Side-chain replacements in a minibinder against a Fusarium protein

The target was a ketopantoate reductase C-terminal domain-containing protein from Fusarium.

Target sequence: MSGRAQLPSNKETNPSKAQLFIAINPPLNFSHKIDKIDFKIPSRWMIAVFNPVLTKWLTADGRQNENRYALIRGDAPPENSKLFEVAKIPASKLGDVEARIRSVLPDENPLGEIQFNCEYVREVLNNLVDGGIIGEHQTRDTFLAVEAYCLQLNKS

Starting minibinder, 66 residues: MTKREFFRKVFYDLRHGLGPSEEEVAEAYKIIEEMVESGEIRITDPEYLEFMNLVYNFVKDLEKRQ

Structure prediction before any mutation:
């Protein structure tokens, strides 16, 4: 049984509910031959949204790449990721959700090509809380659970 | 020099391009992992993330030279 929650379809008399997640890609191990210390890259944090009407995923990865707005749409959730549900959202609000995600620009870090992006995720979630789309307490609780999970991953 | 003074020096050197040795970076990495374990720093703190990004770039540069 996977650790991922089942994504139910709710088509009867209730509005379809989208799901908002924090998605965590586990760290990669580095071995560097000097001192033989495994440098572990911190887990990559992402936002993922499941649209039940289209049966599609939107993934927002706050790392810079060829496109500052690297929003990925597809048929599957982010690969190699554990999903932590933050909230269920009326599908009618998905346009607003996407607009708010796009309004948060990834941090431009002049020191490196990869940003380990819990700060981006926090900012996106704060924007959604400010918009009344998701609750502050549930968002904080989920963020802390994700942090605890990531800390466990750092322990080899 | 204390572990914390050493860590701050290596962090400063990495941040400013002052070329710490591979051994110095490895030791500073060990120190920040100890700070995470003790709860002194959180893996979500901007300082932790900045240091880890600097270490990543340092390691990547070493790999290019090998």

All structures and binding outcomes below were predicted by computation, and none was measured.

1. The first mutant combined A26V, R42K and E63Q, and came out behind the starting sequence in the prediction. The binder's Arg42 had formed a salt bridge with target Glu147, while its Glu63 lay against target Phe30 and its Ala26 grazed target Ile37. The mutant could not be placed reliably, so the cause remained unclear.

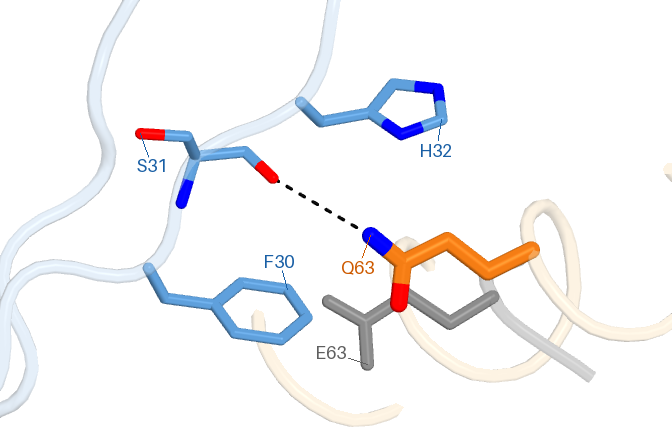
E63Q near target Phe30 and His32, with the old side chain in gray, the new one in orange and target residues in blue. Dashes in these pictures mark polar contacts in a single prediction; some don't hold up in repeat predictions, and the text doesn't count them.

2. N53D with E63D was favored by the calculation. In the binder's third helix, Asn53 had only brushed the target, whereas Asp53 hydrogen-bonded to the backbone of target Glu113, Ile114 and Gln115. A carboxylate suits the exposed amide groups at the start of a helix, which may explain the gain, although Asp63 also changed partners, from target Phe30 to Lys33. This mutant became the parent sequence.

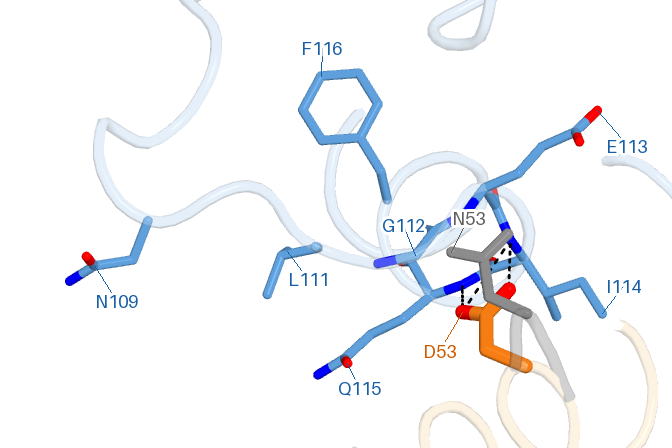
N53D beside target Glu113, Ile114 and Gln115.

3. Predicted affinity decreased sharply with Y29L and D53L. Tyr29, in the binder's second helix, had rested on target Phe39 and hydrogen-bonded to the backbone of target Lys40; leucine did neither. Leu53 met the target's Leu111, Ile114 and Phe116 but had no side-chain group for hydrogen bonding. Either loss could have mattered.

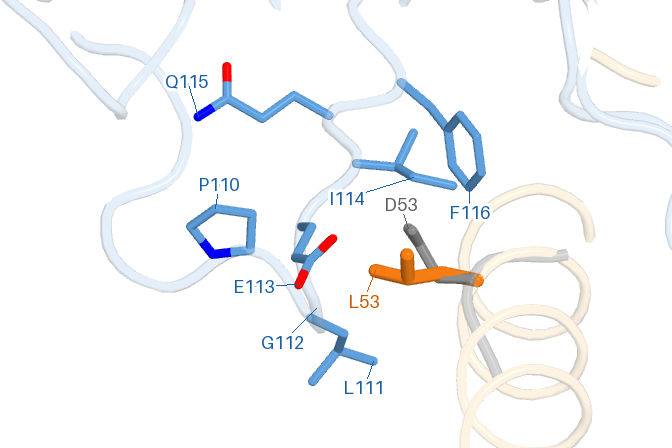
D53L among target Leu111, Ile114 and Phe116.

4. E22D and D53E gave a large predicted loss, although both preserved charge. The shorter Asp22 scarcely reached target Ile34, and the longer Glu53 kept a backbone hydrogen bond only to target Ile114. The binder's Glu23 also lost its salt bridge with target Lys36.

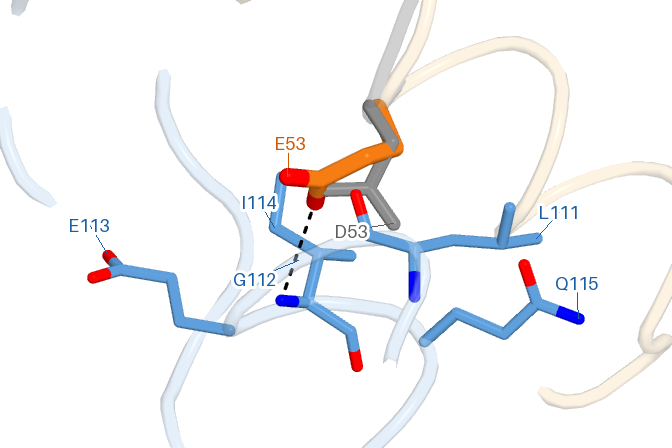
D53E beside target Gly112, Glu113, Ile114 and Gln115.

5. The pair E22V and P46N was strongly disfavored by the calculation. Glu22 had leaned on target Ile34, and Pro46, at the start of the binder's third helix, had lightly touched target Gln115 and Glu119. Removing proline may have loosened that turn, but no dependable complex emerged to show it.

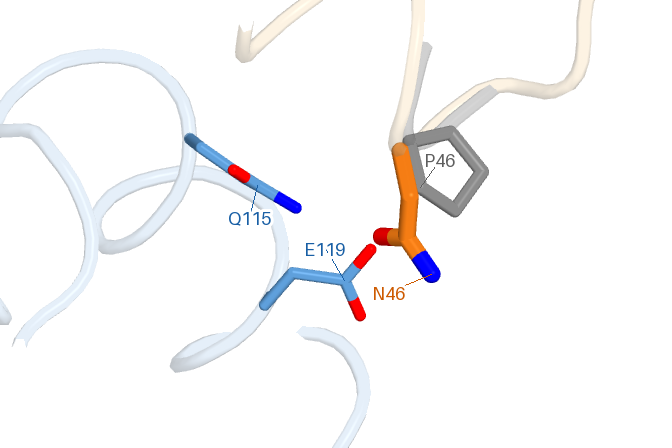
P46N overlaid on the parent complex, near target Gln115 and Glu119.

6. Together, Y48H, D53I and L62R were predicted to be harmless, and the parent sequence was retained. Ile53 traded the backbone hydrogen bonds for contact with target Phe116, Arg62 left target Ile34 to bond with the backbone of target Lys33, and His48 stayed peripheral. New contacts from the binder's Glu33, Glu37 and Ile43 to target Asn154 and Lys155 may have compensated. Asp53 was thus not indispensable.

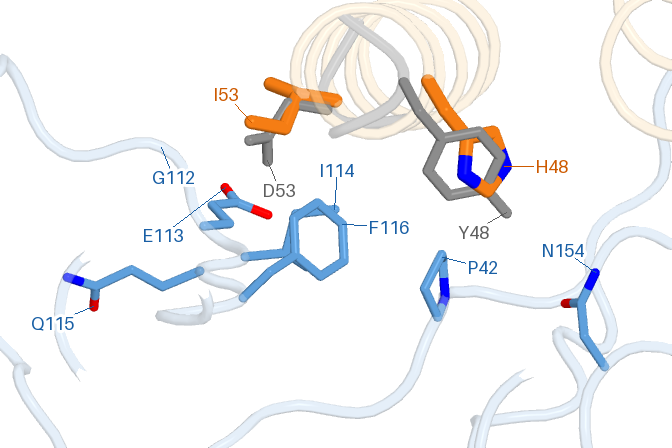
D53I and Y48H with target Pro42, Ile114, Phe116 and Asn154.

7. A mutant carrying L49H, V55M and D63Q fell behind in the prediction. The more polar His49 kept leucine's contact with target Cys118 but lost target Gln115. Met55 met target Phe39 as valine had, and Gln63 shifted from target Lys33 to Phe30. The binder's Glu23 and Val25 also drew away from the target, so no single cause stood out.

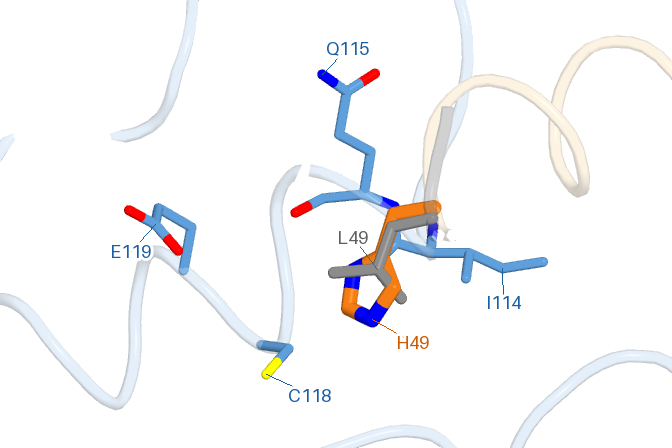
L49H beside target Gln115 and Cys118.

8. R42K, Y56W and K60F were predicted to be very harmful. Despite its positive charge, Lys42 did not reproduce arginine's salt bridge with target Glu147, perhaps for lack of reach. The bulkier Trp56 kept target Phe30, Phe39 and Ile41 but lost Ile114, and Phe60 gave up lysine's contact with target Phe30. Larger aromatic side chains had brought no extra packing.

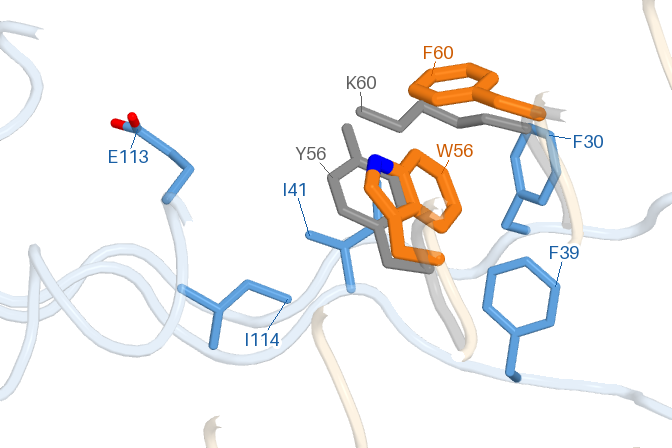
Y56W and K60F with target Phe30, Phe39, Ile41 and Ile114.

9. With V59L and L62I, predicted affinity increased. Val59, in the binder's third helix, had touched target Phe30 and Ile37; the longer leucine also reached target His32, Ile34 and Phe39. Since Ile62 simply kept the contact with target Ile34, better filling of this largely hydrophobic patch by Leu59 was the likelier explanation. Both replacements entered the parent sequence.

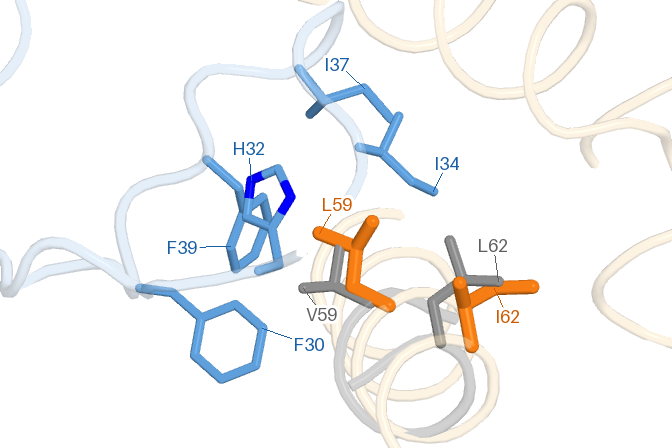
V59L and L62I against target Phe30, His32, Ile34, Ile37 and Phe39.

10. A large predicted loss followed T44R and P46A. Thr44, in the binder's loop, had nestled against target Trp45 and Phe143, hydrogen-bonding to target Glu147 and, through its own backbone, to target Arg122. Arginine was plausibly too large for this site, while alanine removed the proline that adjoined target Glu119. The mutant's position on the target was too uncertain to test either idea.

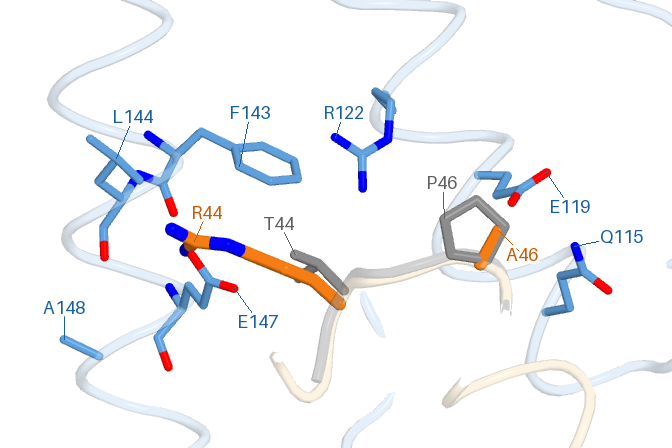
T44R and P46A overlaid on the parent complex, near target Glu119, Arg122, Phe143 and Glu147.

11. The I43L and L59Q mutant came out far behind in the prediction. Leu43 retained target Cys150 and Leu151 but lost Glu147. Gln59 gained a hydrogen bond to target Asp35 while giving up target His32, Ile34, Ile37 and Phe39, probably a poor exchange for burying a nonpolar side chain.

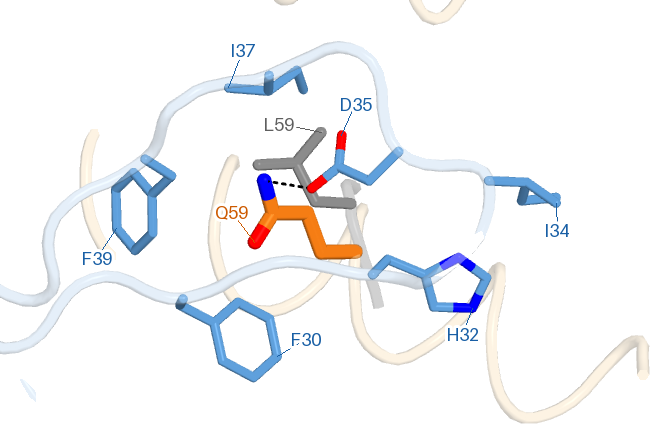
L59Q with target Phe30, Ile34, Asp35, Ile37 and Phe39.

12. The calculation strongly disfavored R42Y with D53N. Tyr42 made no lasting contact, so the salt bridge to target Glu147 disappeared. The uncharged Asn53 bonded to the backbone of target Ile114 but no longer to that of Glu113 or Gln115. Both charged contacts changed at once, and their contributions could not be separated.

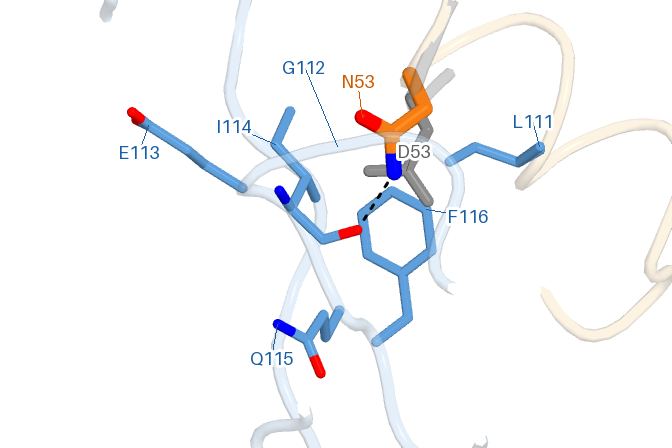
D53N beside target Glu113, Ile114 and Gln115.

13. E23F and Y56G lowered predicted affinity greatly. Phenylalanine could not replace the salt bridge from the binder's Glu23 to target Lys36. Glycine removed the side chain that had covered target Phe30, Phe39, Ile41 and Ile114, and may also have destabilized the binder's helix. No trustworthy binding arrangement was found.

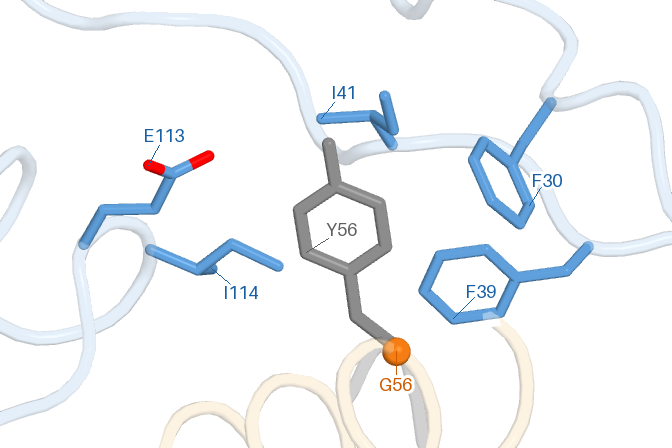
Y56G overlaid on the parent complex, near target Phe30, Phe39, Ile41 and Ile114.

14. Y12H, M52L and Y56L produced a predicted gain. Binder position 12 stayed away from the target. Leu52 added target Phe39 to methionine's partners, Pro42 and Ile114, while Leu56 kept only target Phe30 and Phe39, so a ring was not required there. The leucines may have let the binder settle differently, since its Glu33, Glu37 and Ile43 now reached target Asn154 and Lys155. All three replacements were carried into the parent sequence.

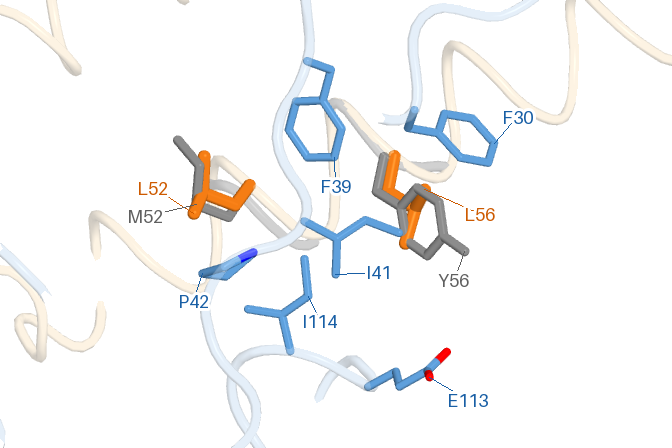
Y56L and M52L with target Phe30, Phe39, Pro42 and Ile114.

15. E22Q combined with D53E was predicted to be harmful. This time Glu53 kept the backbone hydrogen bonds to target Glu113, Ile114 and Gln115, so their loss could not be the explanation. Gln22 only skimmed target Ile34, and the binder lost contacts from Leu59 to that residue and from Glu33 and Ile43 to target Asn154, suggesting a slightly altered fit.

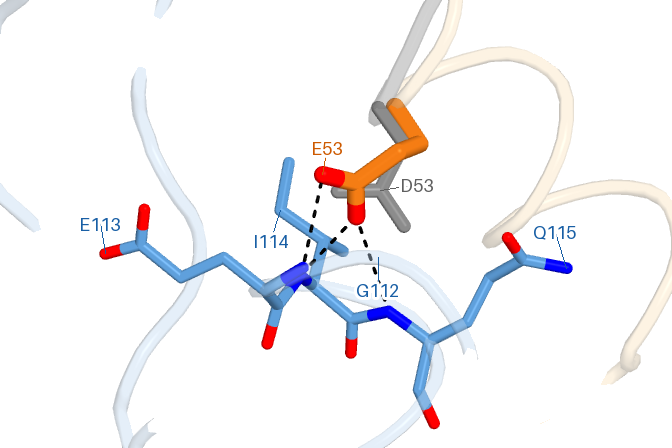
D53E alongside target Gly112, Glu113, Ile114 and Gln115.

16. Predicted affinity fell steeply with V25A, E37D and K60P. Val25 and Glu37, in the binder's second helix, had reached target Ile37 and Lys155 respectively, and both were shortened. Lys60 had lain against target Phe30, and a proline there would be expected to disrupt the third helix. Without a reliable model of the complex, these explanations remained tentative.

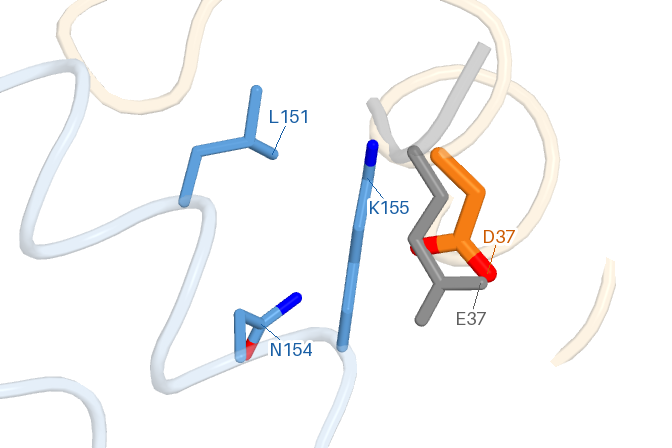
E37D overlaid on the parent complex, near target Leu151, Asn154 and Lys155.

17. L49T with L59N was heavily disfavored by the calculation. The shorter Thr49 no longer reached target Cys118, and Asn59 lost target Ile37 and Phe39, much as glutamine had. A new salt bridge between the binder's Asp63 and target Lys33 apparently did not compensate, and the bonds from binder Glu23, Tyr29 and Glu33 were lost as well.

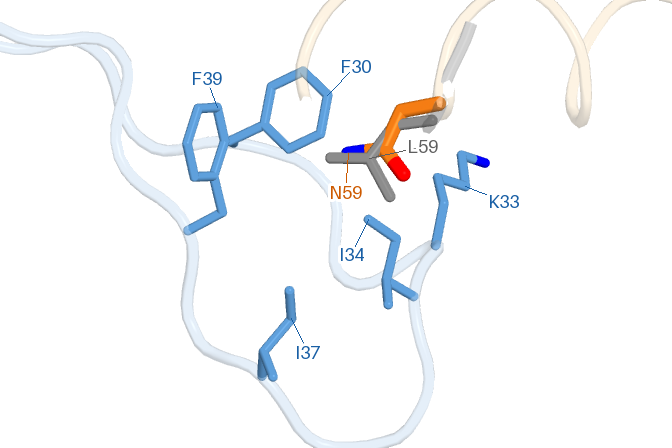
L59N with target Phe30, Lys33, Ile34, Ile37 and Phe39.

The best design was mutant 14, which carried Y12H, M52L, N53D, Y56L, V59L, L62I and E63D. It came out far ahead of the starting sequence in the prediction, and its interface was modelled with confidence.

Final sequence: MTKREFFRKVFHDLRHGLGPSEEEVAEAYKIIEEMVESGEIRITDPEYLEFLDLVLNFLKDIDKRQ

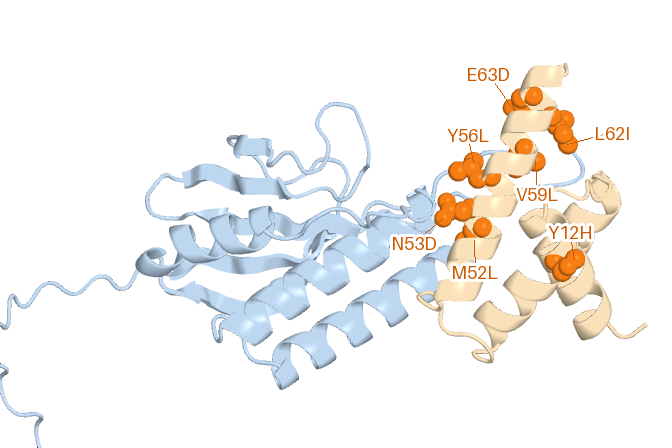
The final complex, with the target in pale blue, the binder in pale orange and side chains that differ from the start as orange spheres.

Because replacements were always made in groups, the preferences at single positions were inferred. The predictions favored aliphatic side chains along the binder's third helix: Leu52, Val55, Leu56, Leu59 and Ile62 covered the patch formed by target Phe30, Ile34, Ile37, Phe39 and Pro42, while Leu49 reached target Ile114 and Cys118. From the second helix, Tyr29 added both ring packing and a backbone hydrogen bond. In the loop, the favored designs kept Ile43 against target Cys150 and Leu151, and the small, polar Thr44 beside target Trp45, Phe143 and Glu147.

Around these contacts, the predictions favored Asp53 facing the backbone of target Glu113 to Gln115, although isoleucine was tolerated in one combination. They also favored keeping the binder's Arg42 opposite target Glu147, its Glu23 opposite target Lys36 and its Glu22 against target Ile34. The changes to avoid, judging from the disfavored mutants, were polar side chains at binder positions 49 and 59, a long side chain at 44, removal of Pro46, and glycine or proline within the third helix. Even charge-preserving replacements at positions 22, 42 and 53 appeared only in mutants with a predicted loss.